A nanobody against the glucose-specific EIIA component

The starting design is a 113-residue nanobody that rests all three CDR loops, and a little of its framework, against the glucose-specific EIIA component of the PTS system from an unclassified Rheinheimera. Every structure and binding outcome here is computed rather than measured.

Target sequence: MPAPFGNLHLVHSLPAQHGISVASPLSGLILPLHQANEALVAAGLCGEGVLIQLQGNRLLAPFDGSCQRLDQAGQHIILRQHNGLRLDIHFPPQCLEHHGKGFDWQIPEQTTMNKGQCLLQFDLALFSNWLDAPYCMITLPQYNKFNRIWSRPCYHQALVDPLFLIEPKTAEPG

Starting nanobody: QVQLQESGGGLVQAGGSLRLSCAASGNEEYTEPLGWYRQAPGKEREFVAAINRDGGTAYADSVKGRFTISRDNAKNTVYLQMNSLKPEDTAVYYCASGLLLYWGQGTQVTVSS

Modelled complex:
């Protein structure tokens, strides 16, 4: 029953501008984070974010910055924009049970990246043998630094659709 | 790399109390949320409690009202106060961080009847 008092809002129409726009790094259907099967995620303890029910086979750099894998399989990936914004991406934990099968990394474990660069090709058909409707979790660990975050619960095409619109707490740029 | 170190386990009689600690070190940006899982012999590992940096908490139904999780953000340490312990609480207790990416080595809690 607890309603999250977080600062991320799923809306059908993004509000008029003023904010930081973050392009989607993946294609798929955006769903509320609380629909996750993981108890900690469903309880709202993992910060603000969304699920993306995967469509397509590529993870693309949503901005210029850096990419770091936290594990050898790449189940947990950190993307950092040059301005300091951090985006965390988690592939399903079942992918770790299969020792990284279906992950074809196009980059080293830690590297700089340019917007639009393909970081990972993944085998969605293989994942679908293990999981019904595989999804990634995409979160903003720095959510407390922002006043509001908006996203839309609809299909997103990687790089084309803004995943998040972020209103900072102060109106001062960088 | 994140490292998790548990302490505070031991043997206690039913009805007693124990306090577990889990200190997280390394890349502290990757330690959220911090939590406890337990595994009794022959059973699957199960969720016990978790806390995030904002103080949000979650508990398994089997421990609500008896266990309390807290944290000291300055020390990057979480604590599990376990009261009114029952023999069925006997297990190895593991500290975990992130979405189950980092695990401690575990600490044994044994509750005798």
């Amino acid at each position: 029953m607890p309603a999250p008092f977080g600062n991320l809002h799923l809306v059908h129409s993004l509000p008029a501008q003023h904010g930081i726009s973050v392009a989607s790094p993946l294609s798929g259907l955006i769903l509320p984070l609380h629909q996750a099967n993981e108890a900690l995620v469903a309880a709202g303890l993992c910060g603000e974010g969304v699920l993306i029910q995967l469509q397509g086979n590529r993870l693309l750099a949503p901005f210029d910055g850096s990419c770091q894998r936290l594990d050898q399989a790449g189940q947990h990936i950190i993307l950092r924009q040059h301005n300091g914004l951090r985006l965390d991406i988690h592939f399903p934990p079942q992918c770790l049970e299969h020792h990284g099968k279906g992950f074809d990394w196009q980059i080293p474990e830690q590297t700089t990246m340019n917007k639009g660069q393909c970081l990972l090709q993944f085998d969605l058909a293989l994942f679908s043998n293990w999981l019904d409707a595989p999804y990634c979790m995409i979160t903003l660990p720095q959510y407390n630094k922002f006043n509001r975050i908006w996203s839309r619960p609809c299909y997103h095409q990687a790089l084309v659709d803004p995943l998040f619109l972020i209103e900072p707490k102060t109106a001062e740029p960088g | 790399q994140v490292q998790l170190q548990e302490s505070g386990g031991g043997l206690v009689q039913a009805g007693g109390s124990l306090r577990l600690s889990c200190a997280a070190s390394g890349n502290e940006e990757y330690t959220e949320p911090l939590g406890w899982y337990r595994q009794a012999p022959g059973k699957e590992r199960e969720f016990v409690a978790a806390i995030n940096r904002d103080g949000g908490t979650a508990y398994a139904d089997s421990v609500k009202g008896r266990f309390t999780i807290s944290r000291d953000n300055a020390k990057n340490t979480v604590y599990l106060q376990m009261n009114s312990l029952k023999p069925e609480d006997t297990a190895v207790y593991y500290c975990a961080s992130g979405l189950l990416l980092y695990w401690g080595q575990g600490t044994q809690v044994t509750v005798s009847s």

Numbering runs sequentially along each chain, not by an antibody scheme. In CDR1, Glu29 forms salt bridges with target Arg80 and Arg86, Tyr30 lies against target Leu70 and Ile78, and Pro33 covers target Leu40, Leu45 and Cys46. Framework Phe47 also meets target Leu40. In CDR2, Asn52 and Asp54 make hydrogen bonds, while CDR3 contributes packing through Leu99 and Leu101. Each candidate is built on and compared with the current lead, initially this design. Replaced residues always belong to the binder, and their contact partners to the target.

The first candidate combines Tyr30→Leu with Ile51→Asn. Besides its packing, Tyr30 hydrogen-bonds to target Gln68, while Ile51 only grazes Leu45. The pair is predicted to weaken binding. No reliable pose emerges, so contacts cannot explain why.

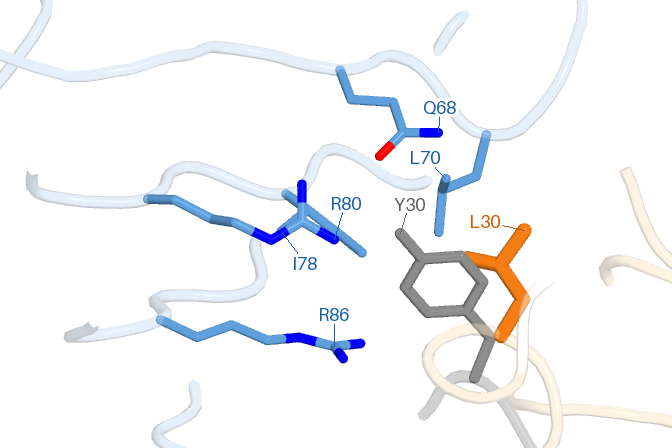
Tyr30→Leu near target Gln68, Leu70 and Ile78, with the old side chain gray, the new one orange and target residues blue. Here and below, any dashes link polar atoms that lie close in one sampled model; the text goes by what most predictions agree on, which may be fewer bonds.

Next, Tyr30→Arg replaces the same ring, and Tyr102→Phe alters a residue that brushes target Leu70. The variant is modeled as a poorer binder. Its placement is uncertain, and neither replacement can be singled out.

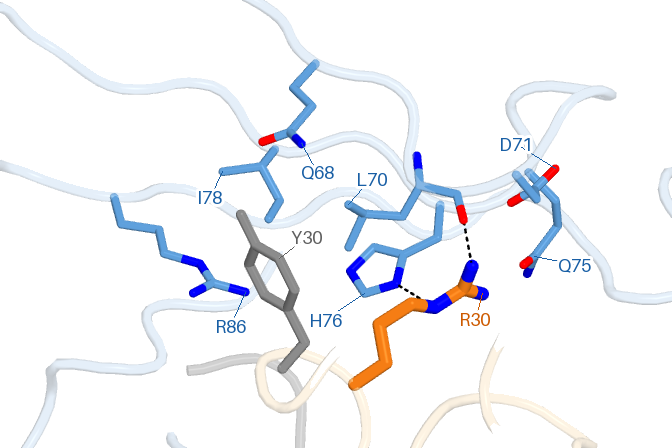
Tyr30→Arg near target Gln68, Leu70, His76 and Ile78.

Pro33→Lys and Tyr102→Glu put charges where the binder meets the target's Leu40, Leu45 and Cys46 patch and skims Leu70. The predicted outcome is a loss of binding. Lysine may suit that nonpolar patch poorly, but there is no dependable pose to check.

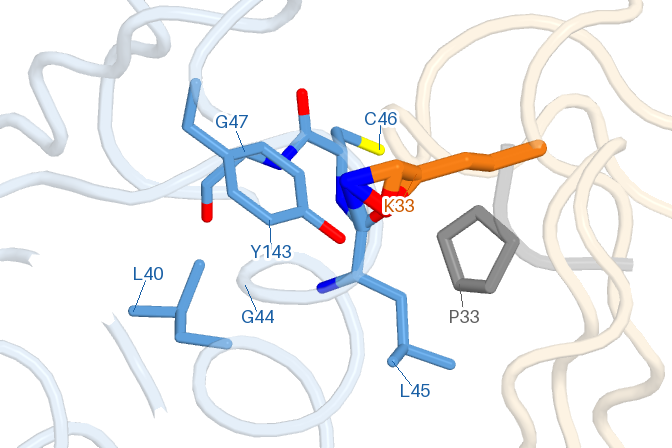
Pro33→Lys near target Leu40, Leu45 and Cys46.

The binder is next altered by Tyr30→Phe, which removes the hydroxyl from the ring beside target Gln68, and Tyr102→Asp, near Leu70. Its predicted grip loosens. Again the pose is unsettled and the cause unresolved.

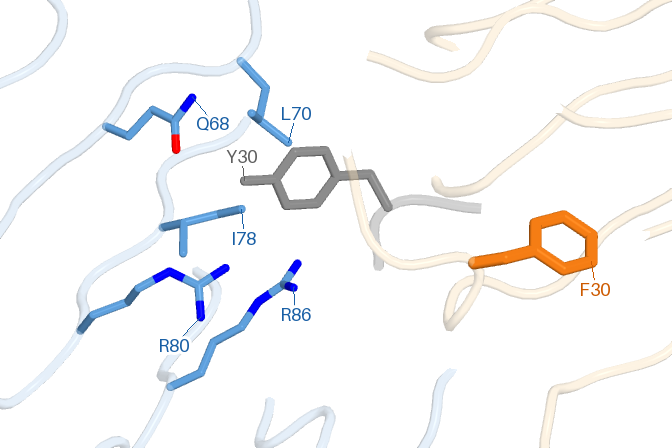
Tyr30→Phe, laid onto the earlier design's pose, near target Gln68, Leu70 and Ile78.

Ala58→Leu enlarges a CDR2 residue that scarcely reaches target Ala43 and Leu45. The prediction is greatly improved binding, and this becomes the current lead. Leu58 nestles against target Ala39, Leu40 and Ala43, probably burying a nonpolar helical surface that alanine is too short to cover.

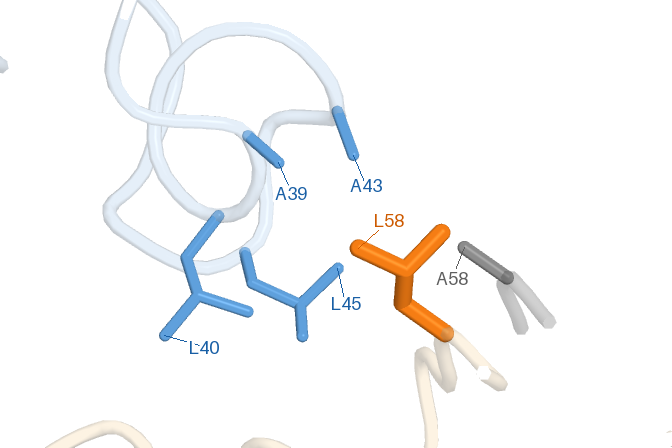
Ala58→Leu near target Ala39, Leu40, Ala43 and Leu45.

Leu101→Arg changes a CDR3 residue resting on target Leu70 and Asp71. With it introduced, predicted affinity falls. Arginine forms a salt bridge with Asp71 but gives up the leucine's packing, and here the charge pair apparently does not repay that loss.

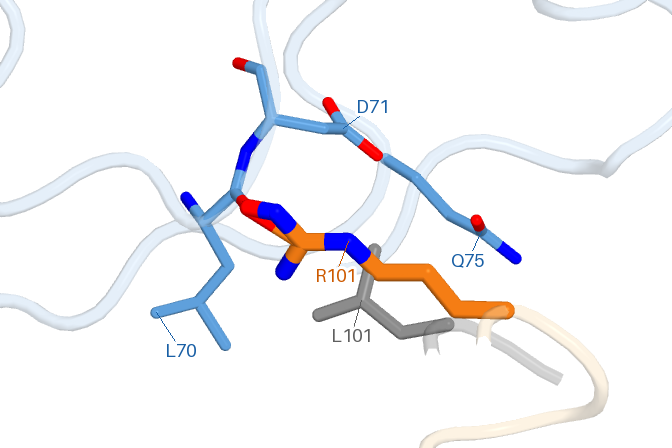
Leu101→Arg near target Leu70, Asp71 and Gln75.

Leu101→Lys changes that leucine again, alongside Asn52→Tyr. Asn52 lies against target Leu45 and hydrogen-bonds to its backbone. Together they are predicted to weaken binding greatly. No trustworthy pose results, though a bulky ring could plausibly disrupt the asparagine's close fit.

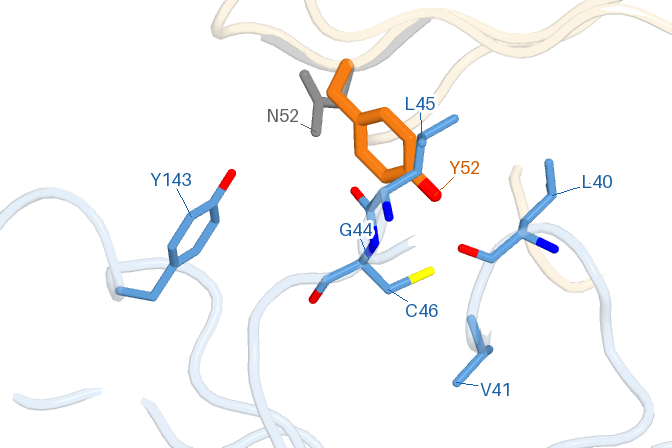
Asn52→Tyr, laid onto the earlier design's pose, near target Leu45, Cys46 and Tyr143.

Another candidate pairs Leu101→Arg with Leu99→Met, whose leucine sits among target Leu40, Val41, Cys46 and His90. This variant is modeled as a weaker binder. Met99 trades Leu40 for Glu38, while Arg101 touches Leu70 and bonds to its backbone, with no salt bridge. Methionine evidently fails to rescue the arginine.

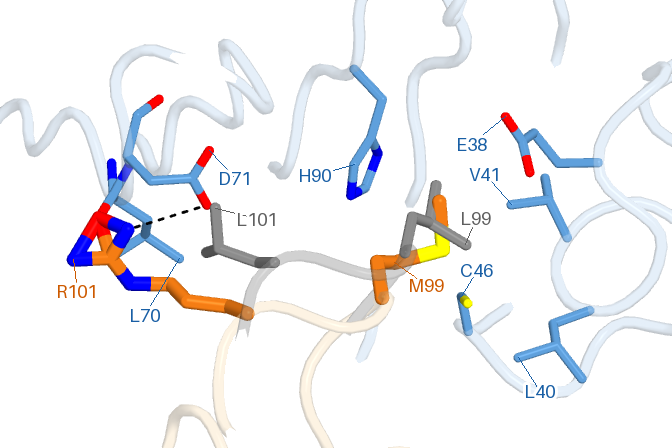
Leu99→Met and Leu101→Arg near target Glu38, Val41, Cys46, Leu70 and His90.

Leu101→Arg is now joined by Gly98→Asp, at a glycine that hardly touches target Leu40. The predicted outcome is a gain in binding, and both replacements join Leu58 in the current lead. Asp98 hydrogen-bonds to target His76 and His90, while Arg101 pairs with Asp71 and lies along Gln75 and Leu96. CDR1 gains contacts too, including binder Asn27 against target Leu70. Since Arg101 alone scores as a setback, Asp98 makes the difference in this pairing, perhaps by anchoring the loop. Its effect without the arginine is untested.

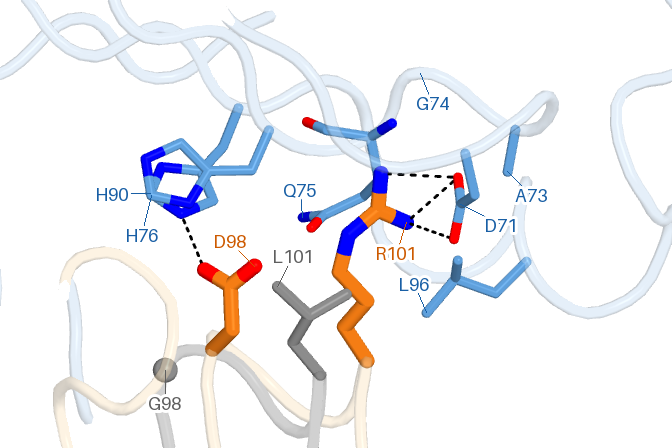
Gly98→Asp and Leu101→Arg near target Asp71, Gln75, His76, His90 and Leu96.

Asp98→Leu replaces that histidine partner, while Asp54→Ser changes a residue now only grazing target Tyr143 and Asn144. The binder's predicted grip loosens sharply. Ser54 bonds to Asn144, but Leu98 leaves the histidines for Leu40, and binder Tyr30 loses its bonds to the target backbone. Losing this polar network is the likely cost, although the serine may contribute.

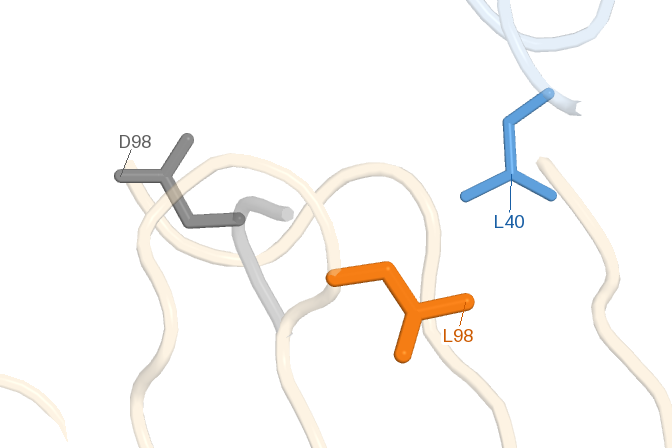
Asp98→Leu near target Leu40, with the old binder laid onto the new pose.

Leu58→Asn puts a polar group of similar size where leucine covers target Ala39, Leu40 and Ala43. The prediction is weaker binding than the current lead's. Asn58 makes only glancing contact, supporting the idea that this site rewards nonpolar bulk.

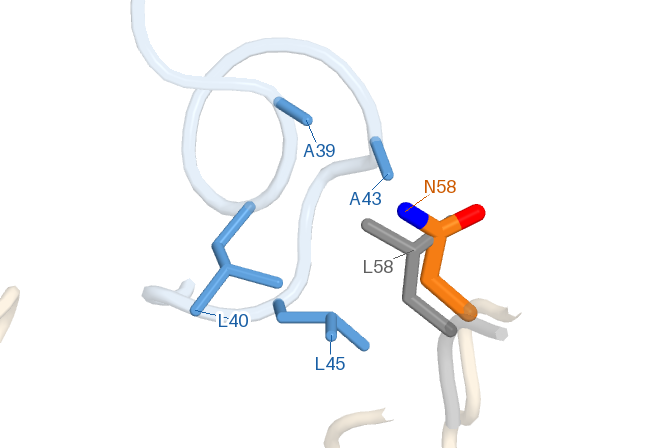
Leu58→Asn near target Ala39, Leu40, Ala43 and Leu45.

Tyr30→Phe returns, with Arg101→Tyr. In the current lead, Tyr30 bonds to the backbone of target Gln68 and His76, and Arg101 pairs with Asp71. With both introduced, predicted affinity falls steeply. The new rings preserve the packing, but those hydrogen bonds and the salt bridge disappear, suggesting that packing cannot stand in for them. Each replacement's share is unknown.

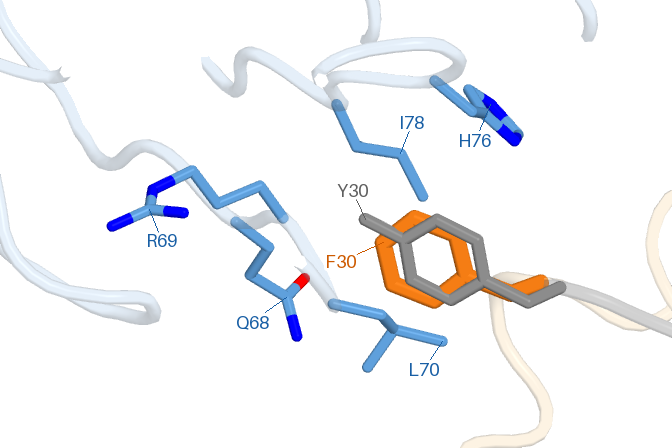
Tyr30→Phe near target Gln68, Arg69, Leu70, His76 and Ile78.

Tyr30→Trp changes only that backbone-bonded tyrosine. It is predicted to weaken binding. Tryptophan still meets target Leu70, His76 and Ile78 but lacks the hydrogen bonds, and binder Asn27 and Glu29 lose packing. Tyrosine's size and hydroxyl both seem to fit this site.

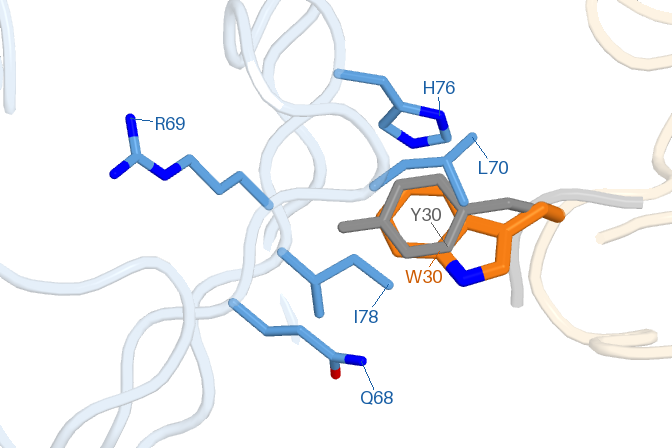
Tyr30→Trp near target Gln68, Leu70, His76 and Ile78.

Tyr30→Thr and Asn52→Tyr each replace a residue bonded to the target backbone, the latter at Leu45. The variant is modeled as a poorer binder. It docks differently, with Tyr52 against target Gly65 and Ser66 and Thr30 just reaching Lys145, perhaps because the original anchors are gone.

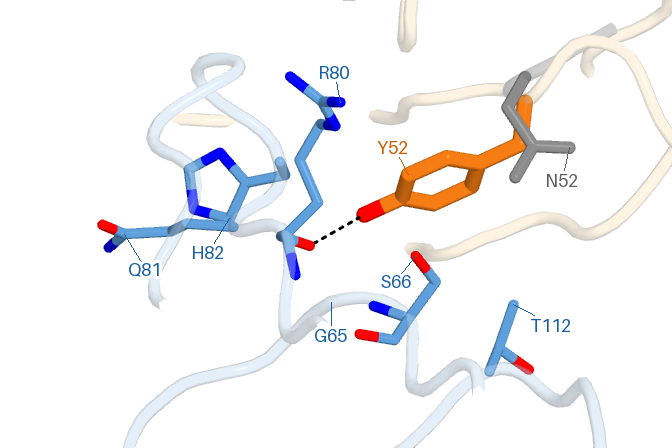
Asn52→Tyr near target Gly65, Ser66 and Arg80, with the old binder laid onto the new pose.

Asn52→Met comes with Gly56→Phe. Both old residues adjoin target Leu45, the glycine only lightly. The predicted outcome is a large loss of binding. The pose changes again, placing Met52 on target Arg80 and Phe56 on Ser66, Thr111 and Thr112. Loss of the asparagine's backbone bond may contribute, but no candidate isolates it.

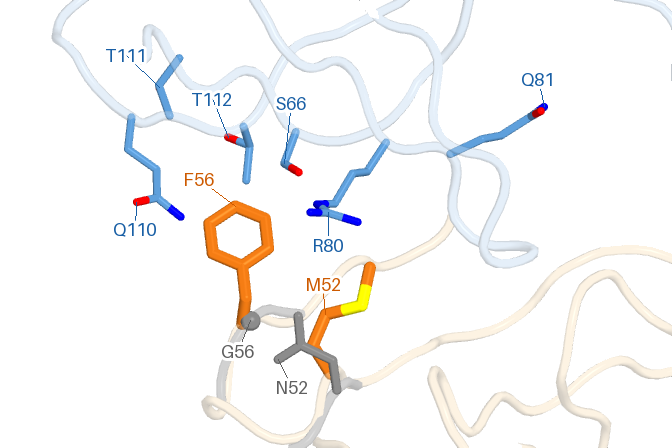
Asn52→Met and Gly56→Phe near target Ser66, Arg80, Thr111 and Thr112, with the old binder laid onto the new pose.

The binder is altered by Leu99→Phe, amid target Leu40, Val41, Cys46 and His90. Its predicted grip loosens. The ring keeps those partners and adds Met137, but binder Pro33 loses target Leu40 and Cys46. The extra bulk may come at its neighbor's expense.

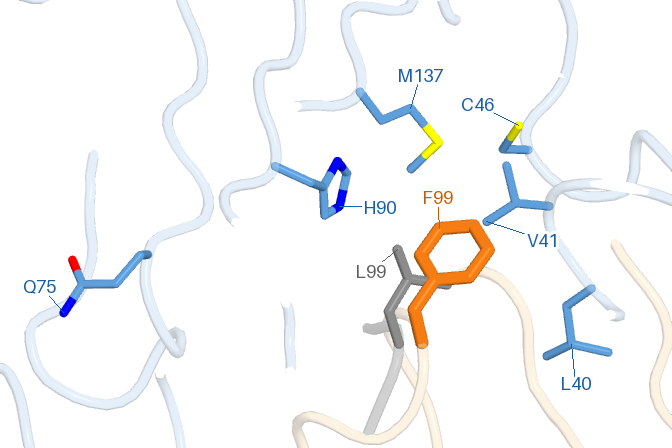
Leu99→Phe near target Leu40, Val41, Cys46, His90 and Met137.

Glu32→Asp changes a residue with no persistent target contact, and Gly56→Arg replaces the glycine skimming target Leu45. The prediction is improved binding, and both are kept. Arg56 forms a salt bridge with target Glu48, hydrogen-bonds to Tyr143 and the Gly44 backbone, and lies across Leu45 and Tyr143. Binder Asn52 and Asp54 also gain contact with Tyr143, although Asp98 loses its bond to His90. Asp32 still has no steady partner, so arginine is the likelier contributor, though it is not tested separately.

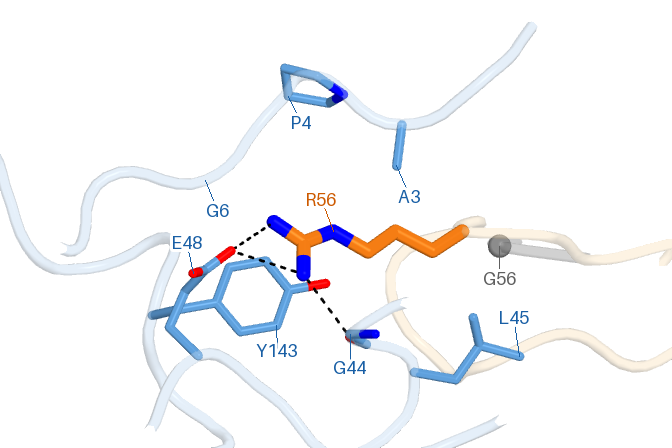
Gly56→Arg near target Gly44, Leu45, Glu48 and Tyr143.

This candidate is the best overall. It carries Glu32→Asp, Gly56→Arg, Ala58→Leu, Gly98→Asp and Leu101→Arg, has a confidently modeled interface, and is predicted to bind far better than the starting design.

Final nanobody: QVQLQESGGGLVQAGGSLRLSCAASGNEEYTDPLGWYRQAPGKEREFVAAINRDGRTLYADSVKGRFTISRDNAKNTVYLQMNSLKPEDTAVYYCASDLLRYWGQGTQVTVSS

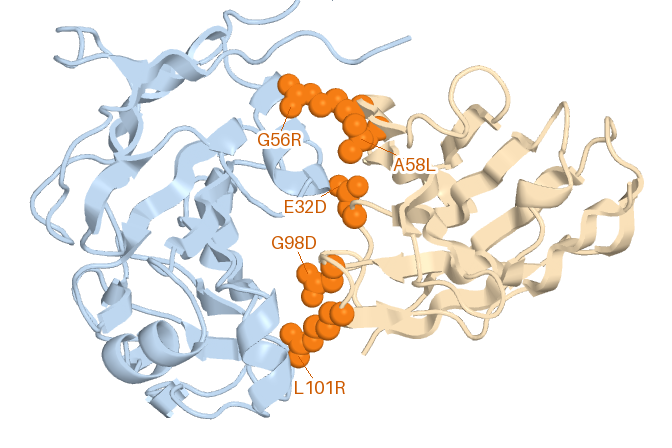
The final complex, with the target pale blue, the binder pale orange and side chains that differ from the start as orange spheres.

The predictions favor a binder that covers the target's nonpolar patch from Ala39 to Cys46 with well-sized hydrophobic side chains. Leucine at binder position 58 gives the clearest single gain, joining Pro33, Phe47 and Leu99. Around that patch, they favor specific polar partners: binder Glu29 at target Arg80 and Arg86, Asn52 at the Leu45 backbone, Arg56 at Glu48 and Tyr143, and Asp98 at His76, accompanied by binder Arg101. Position 30 is best left as tyrosine, against target Leu70 and Ile78, although its hydrogen bonds vary between models and are absent from the final one.

The predictions disfavor asparagine at 58, a larger ring at 30, phenylalanine at 99, and arginine at 101 without Asp98, as well as every tested combination that removes Tyr30, Asn52 or Asp98. On this surface, a new contact seems to pay off mainly when the surrounding interface stays largely intact.